# Nanobody edits against a Devosia polyketide cyclase

The target was a polyketide cyclase from Devosia: MTTDDTVRIEDTLAWRFAGEGRLDPSAPVAASGHIEIARAPEVVWRLLHDVTNWPDIRADVQDVVVLDGGAFTWSAGPIPVRSRFVLTEPGCTLTWCTLAAGLEAVHVYHFEAVGSGTRLDAAESMSGPLAGPAISSAQLQSQIASWLEGIKALAETR

The binder started as this nanobody, numbered sequentially along its chain: DVQLVESGGGLVQPGGSLRLSCAASGFSSSVKLLGWFRQAPGKEREFIGAISLSDGSTYYAVSVKGRFTISRDNSKNTLYLQMNSLRPEDTAVYYCAAIVPANSRSLPYNYWGQGTLVTVSS

The two are predicted to dock like this:
């Protein structure tokens, strides 16, 4: 068994930044967005934390497998992806890191009560050799906006 | 229809060299990079490197830095991977890829060839 089999998500800078609740400041690609959702923060948080909901948030998500320790694998269209939740503070904070095809990502999500609903703030940074060439900050911004709309739609129709 | 056909795989001794070719055709303007990935038995498919179709810029994984070189023959629509100083851990099926950058609905995704096997063994 080589160290390549043990290139673990927890050995990455993305994992460390996710644990610190912040983006990688040196990442060449970063974006953020927010949305207001007519559901309580704890409801929105649990919906997102349950990765089996993700195919209902974005149609190209498939093959979700929940693993131990907050880890999960999934596919983004044809692209295999590995992710791991790092900070899991129900109703408040959710961070995770992701490895895919020349990309390494940090996700930082904050949930704030606004009346009886939630303001969800999402931020993401991407590094790796394909960050820039295969995805720009503007493209990432569009993906975050679409993802947030999917979360809102699902949360508000349940 | 995207067609990607790899060739040039085979058995090579450690320290040796091998050149892979990929005949690439039928891809639309949405494809912005051509690249190489590899997959060893029981492991995830690993990015090796890519070349931009617009300006020829190259990108490499750290694991192959200084040993592998990507080039493209524009007149023949052929992508090459020159592999030098080969090691047993380079043993894998090597895949040519046509890379479509991200859009609002997906991460970057690839069209794949069928792969060509490279075995590095004494």
């Amino acid at each position: 068994m080589t160290t390549d089999d043990t290139v673990r998500i927890e050995d990455t800078l993305a994992w460390r930044f996710a644990g610190e609740g912040r983006l990688d400041p040196s990442a060449p690609v970063a974006a953020s967005g927010h949305i207001e959702i007519a559901r309580a923060p704890e409801v929105v948080w649990r919906l997102l934390h349950d990765v089996t909901n993700w195919p209902d948030i974005r149609a190209d998500v498939q093959d979700v497998v929940v693993l131990d320790g907050g880890a999960f694998t999934w596919s983004a269209g044809p692209i295999p992806v590995r992710s791991r939740f790092v900070l899991t503070e129900p109703g408040c904070t959710l961070t995770w890191c992701t490895l895919a095809a020349g990309l390494e990502a940090v996700h930082v999500y904050h949930f704030e009560a606004v009346g009886s609903g939630t303001r969800l703030d999402a931020a993401e940074s991407m590094s790796g050799p394909l960050a820039g060439p295969a995805i720009s900050s503007a493209q990432l911004q569009s993906q975050i906006a679409s993802w947030l709309e999917g979360i809102k739609a699902l949360a508000e129709t349940r | 229809d995207v067609q990607l056909v790899e060739s040039g795989g085979g058995l090579v001794q450690p320290g040796g060299s091998l050149r892979l070719s990929c005949a690439a055709s039928g891809f639309s303007s949405s494809v912005k990079l051509l690249g190489w990935f590899r997959q060893a038995p029981g492991k995830e498919r690993e990015f090796i490197g890519a070349i931009s179709l617009s300006d020829g810029s190259t990108y490499y994984a750290v694991s192959v830095k200084g040993r592998f070189t990507i080039s493209r023959d524009n007149s023949k629509n052929t992508l090459y991977l020159q592999m030098n100083s080969l090691r047993p851990e380079d043993t894998a099926v090597y895949y040519c890829a046509a890379i479509v950058p991200a859009n609002s609905r997906s991460l970057p995704y690839n069209y794949w060839g069928q792969g060509t096997l490279v075995t590095v063994s004494s």

Nobody measured binding here; every structure and outcome was computed.

## CDR2 and the middle of CDR3

We begin with A50L, which was predicted to diminish binding relative to the starting design, our baseline. The binder's A50, in CDR2, only grazed target L130. With leucine there, the complex could not be modelled reliably, so a shortage of room is only an inference.

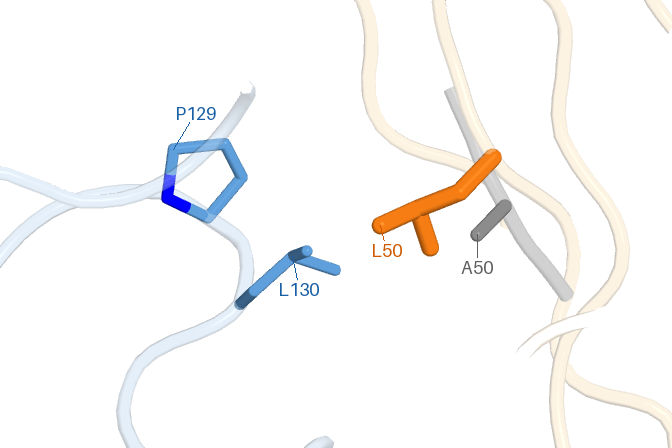
A50L beside target P129 and L130, with the old side chain in gray, the new one in orange and target residues in blue. Only one of the repeated predictions is pictured each time, with dashes for its possible hydrogen bonds; some don't hold up in repeat predictions, and the text doesn't count them.

N103Q, in CDR3, left predicted binding about the same. The backbone at this position hydrogen-bonded to target Q143 with either residue, which may be why a longer amide mattered little. The binder's P108 lost its contact with target L103, and the edit was not kept.

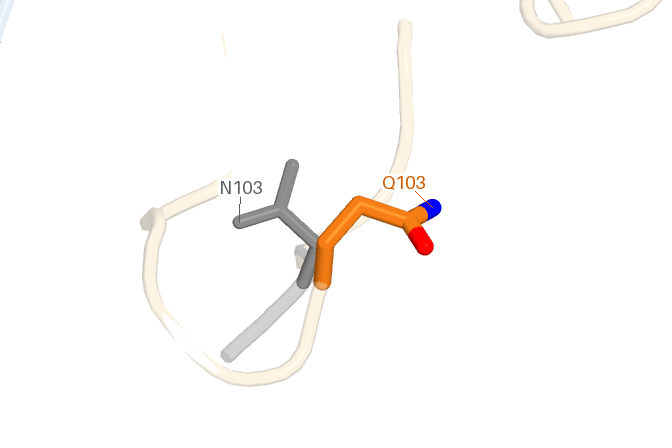
N103Q, with no target residue near enough to be drawn.

Pairing N103T with R105Y also made no real difference to predicted binding. Threonine preserved the backbone bond to target Q143, while position 105 traded glancing contacts with target R58 and D60 for one with Q143. The binder's P108 again let go of target L103, and the baseline stood.

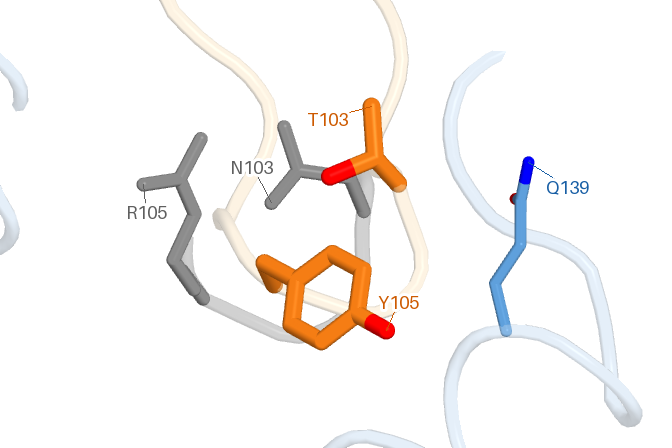
N103T and R105Y, shown with target Q139.

The mutant carrying A102T and P108V was predicted to bind more weakly. In CDR3, A102 had made a backbone-to-backbone hydrogen bond with target A134, rested against I135 and bonded through its backbone to Q139. The binder's P108 had leaned on target L103 and A134. Branched side chains may have fitted poorly here, but no dependable structure emerged, and this mutant could not separate the two edits.

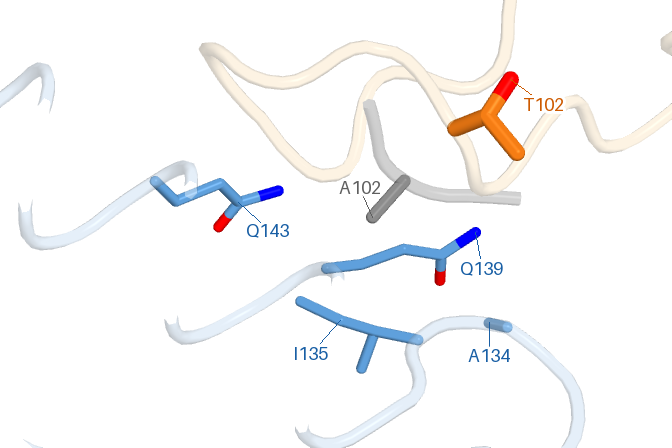
A102T among target A134, I135, Q139 and Q143.

With L107T, further along CDR3, predicted binding held steady. Threonine sat against target A76 just as leucine had, suggesting that a smaller side chain sufficed for that contact. Leucine stayed in the baseline.

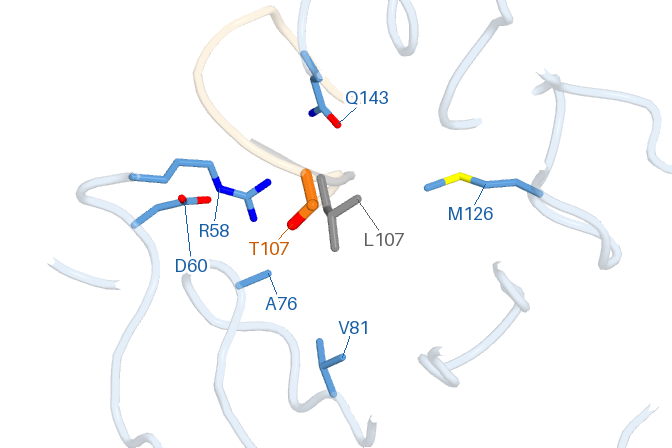
L107T with target residues including R58, D60, A76 and V81.

Together, A50N in CDR2 and Y109A in CDR3 were predicted to diminish binding sharply. One put a polar amide where alanine had skimmed target L130; the other removed a ring that had lain against target P78 and I79. Either could have been costly, and the mutant's placement was too uncertain to say more.

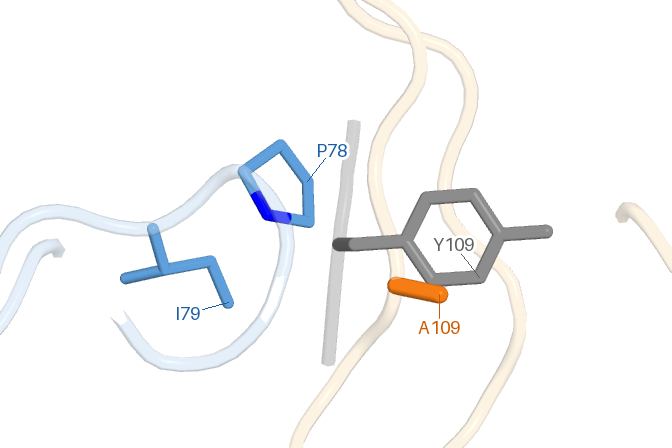
Y109A next to target P78 and I79.

## The target loop from P133 to I135

A102Q gave a mutant predicted to bind more weakly. Recall that this alanine held its backbone against that of target A134, with I135 alongside. Such a close approach plausibly leaves little space for glutamine, or for the threonine tried earlier, although no trustworthy model was available to confirm it.

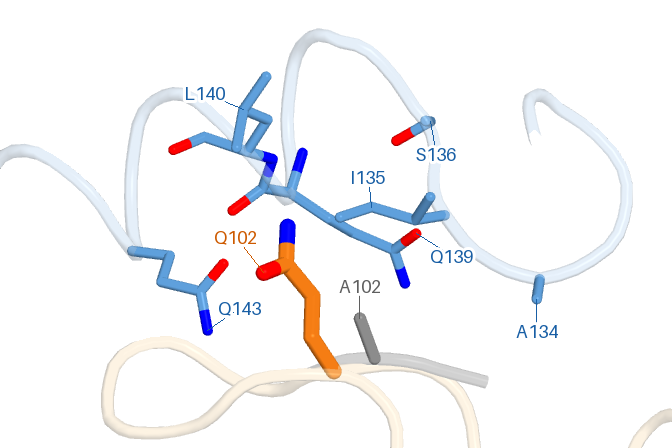
A102Q with target residues including A134, I135, Q139 and Q143.

In CDR1, L33D was predicted to diminish binding by a wide margin. Leucine had covered the nonpolar ring of target P133, and with aspartate the binder could not be placed reliably. A likely reason is that a short, charged side chain gives up hydrophobic packing and is expensive to strip of water.

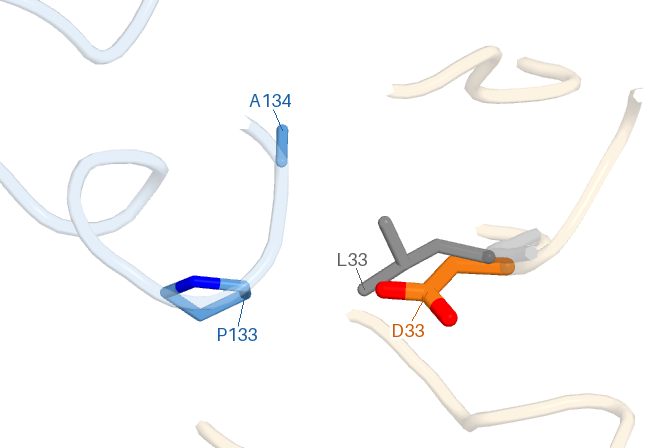
L33D facing target P133 and A134.

Back in CDR3, the P101F mutant was predicted to bind more weakly. The compact proline had nestled against target A134, and a phenyl ring may have been too bulky there, though its contacts could not be established. The starting design remained the baseline.

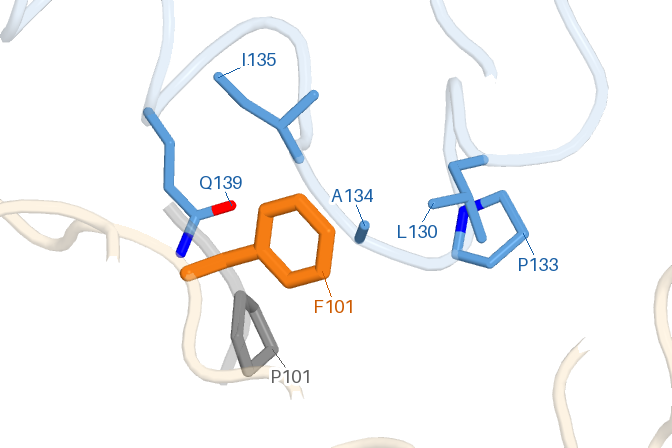
P101F with target L130, P133, A134, I135 and Q139.

## CDR3 near target R58 and Q143

S106I was predicted to boost binding, and it became the baseline. Serine had offered a backbone hydrogen bond to target Q143. Isoleucine instead packed against target R58 and W74, and its backbone bonded to D60. Hydrophobic contact with a tryptophan ring and an arginine's long stem probably outweighed a loss elsewhere, where the binder's Y109 came away from target I79.

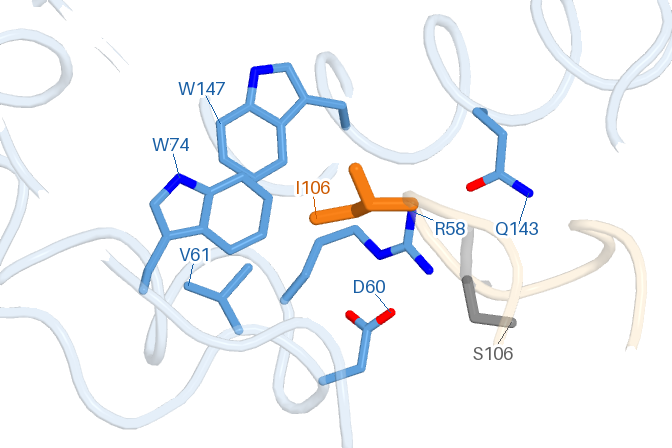
S106I with target residues including R58, D60, W74 and Q143.

Adding N103G and S104Q produced a mutant predicted to bind more tightly, and both edits were carried forward. Positions 103 and 104 retained their backbone bonds to target Q143 and R58, respectively, while the binder's framework residue F47 picked up target A101. Glycine might have let the loop settle more easily, but the local contacts did not explain the gain or single out either edit.

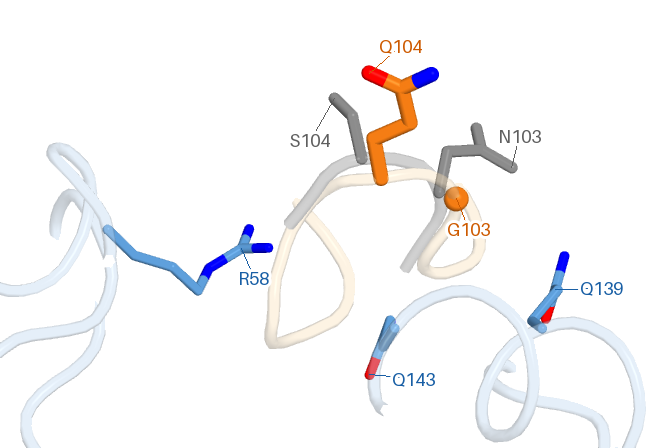
N103G and S104Q with target R58, Q139 and Q143.

## The target loops around A101 and P133

On its own, P108V was predicted to diminish binding greatly. This CDR3 proline had rested on target L103 and A134, whereas valine yielded no credible complex. Since both are nonpolar and similar in size, the ring's shape or its restraint on the backbone was probably what mattered. Proline stayed.

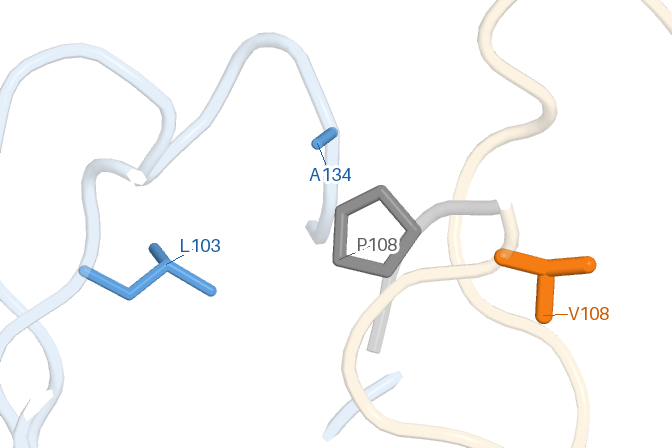
P108V beside target L103 and A134.

The CDR2 mutant Y59N was predicted to bind far more weakly. Tyrosine had lain against target P133, but asparagine scarcely reached P129 and P133. Elsewhere, the binder's F37 lost target A101, and its A102 lost the bond to target Q139. Removing a broad packing surface seems to have loosened the interface beyond the edited site.

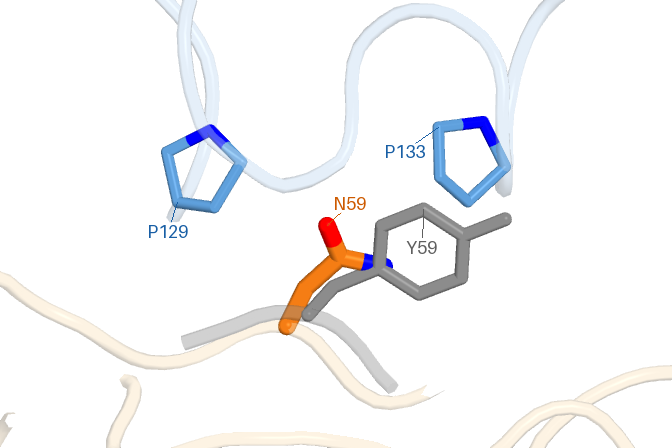
Y59N opposite target P129 and P133.

N110F, in CDR3, was predicted to boost binding and joined the baseline. Where asparagine had merely brushed target I79, phenylalanine engaged I79, A101 and L130. The binder's P108 also gained target I135, although its F47 gave up target A101. The natural reading is that an aromatic ring covered a hydrophobic patch that the small amide had left underused.

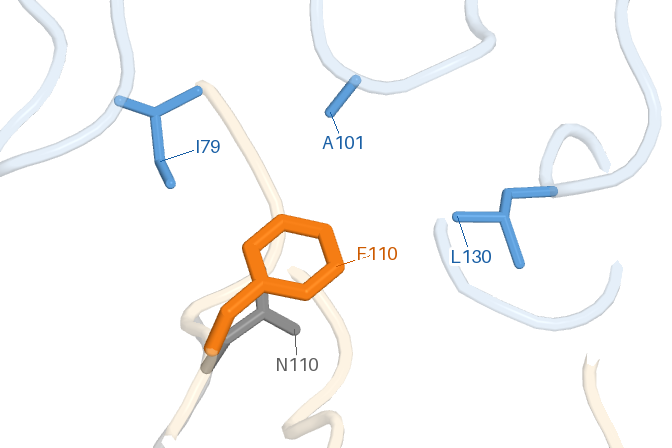
N110F among target I79, A101 and L130.

Combining L33D with P101A was predicted to diminish binding, and neither edit was kept. By now the binder's L33 touched both P133 and A134 of the target, and aspartate held only a faint contact with P133. Alanine at 101 still met target A134, as proline had. That pattern, along with the earlier single mutant, pointed to L33D as the likelier cause.

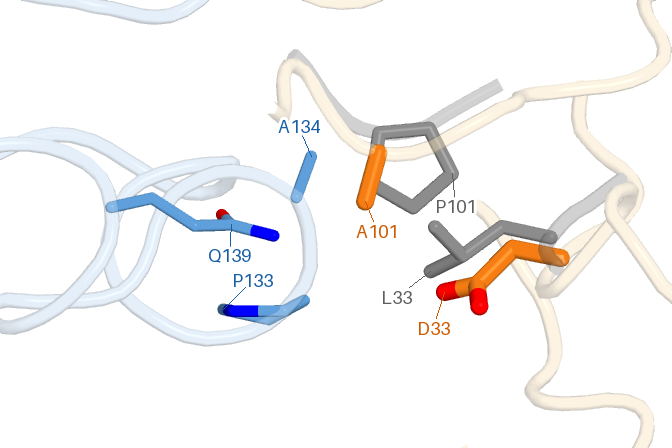
L33D and P101A with target P133, A134 and Q139.

For Y59M, predicted binding was essentially unchanged, so tyrosine remained. Methionine maintained the contact with target P133 and added P129. Set beside Y59N, this suggested that the position needed reach and nonpolar surface more than an aromatic ring as such.

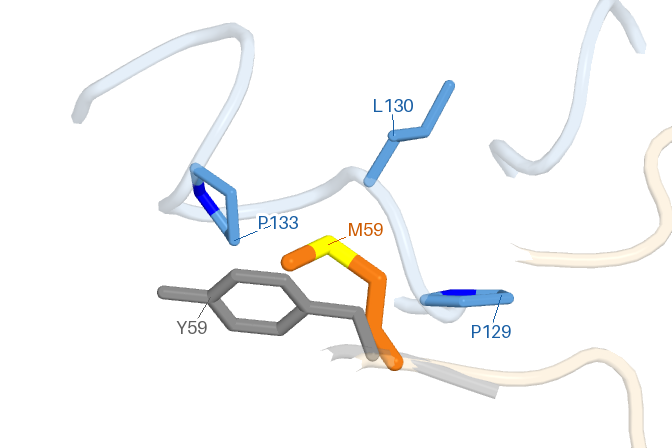
Y59M alongside target P129, L130 and P133.

The CDR3 mutant with P101E and Y109L was predicted to bind more tightly, and both edits entered the baseline. Glutamate preserved proline's contact with target A134 and added a hydrogen bond to Q139, something the phenylalanine and alanine side chains could not offer. The binder's Y109 had by then only skimmed target P78, and leucine made no consistent contact. Meanwhile, framework E44 gained target P80, and the binder's I106 lost its backbone bond to target D60. The new hydrogen bond is a plausible explanation, but neither edit was tested alone.

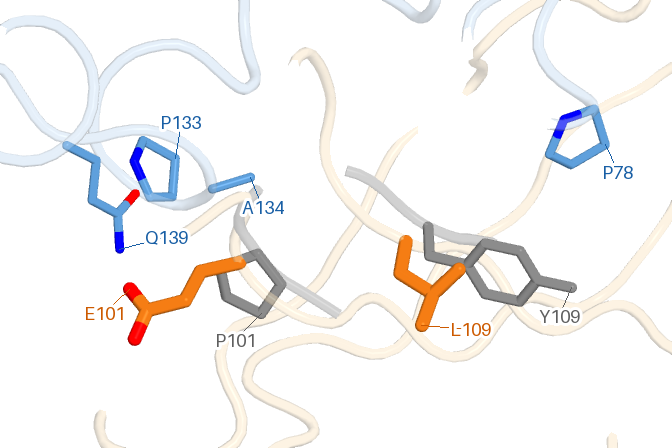
P101E and Y109L with target P78, P133, A134 and Q139.

## The interface as a whole

That mutant was the best overall, and it was predicted to bind far more tightly than the starting design. It carried P101E, N103G, S104Q, S106I, Y109L and N110F, all in CDR3.

Its sequence was: DVQLVESGGGLVQPGGSLRLSCAASGFSSSVKLLGWFRQAPGKEREFIGAISLSDGSTYYAVSVKGRFTISRDNSKNTLYLQMNSLRPEDTAVYYCAAIVEAGQRILPLFYWGQGTLVTVSS

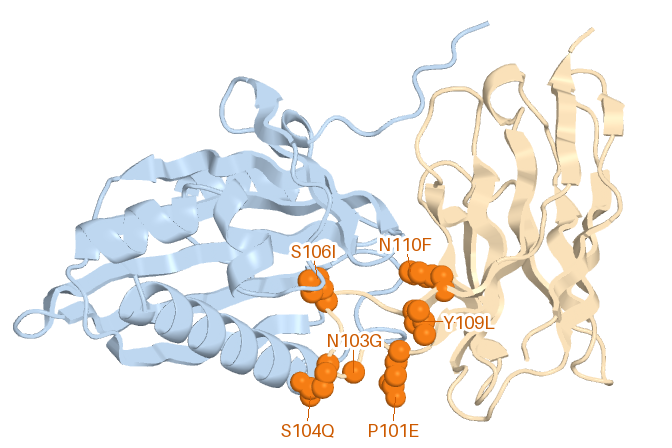
The whole final complex, with the target in pale blue, the binder in pale orange and side chains that differ from the start as orange spheres.

So what did this target want from a binder? The predictions favored hydrophobic side chains along CDR3: isoleucine at 106 against target R58 and W74, proline at 108 against A134 and I135, and phenylalanine at 110 across I79, A101 and L130. They also favored nonpolar cover for target P133, from leucine at binder position 33 and tyrosine or methionine at 59. The framework was never edited, but its F37 and F47 lay on the target loops around A101 and P129, and its E44 formed a salt bridge with target R82.

Binder positions 101 to 105 supplied the hydrogen bonds, mostly through the backbone, with a small alanine preferred at 102. In the best design, the side chains of E101 and Q104 also reached target Q139 and S142, respectively, though each arrived with a partner edit. Positions 103, 105 and 107 tolerated the substitutions tried.

The predictions argued against larger residues at binder positions 50 and 102, a bulky aromatic at 101, aspartate at 33, a short polar side chain at 59, and giving up the proline at 108.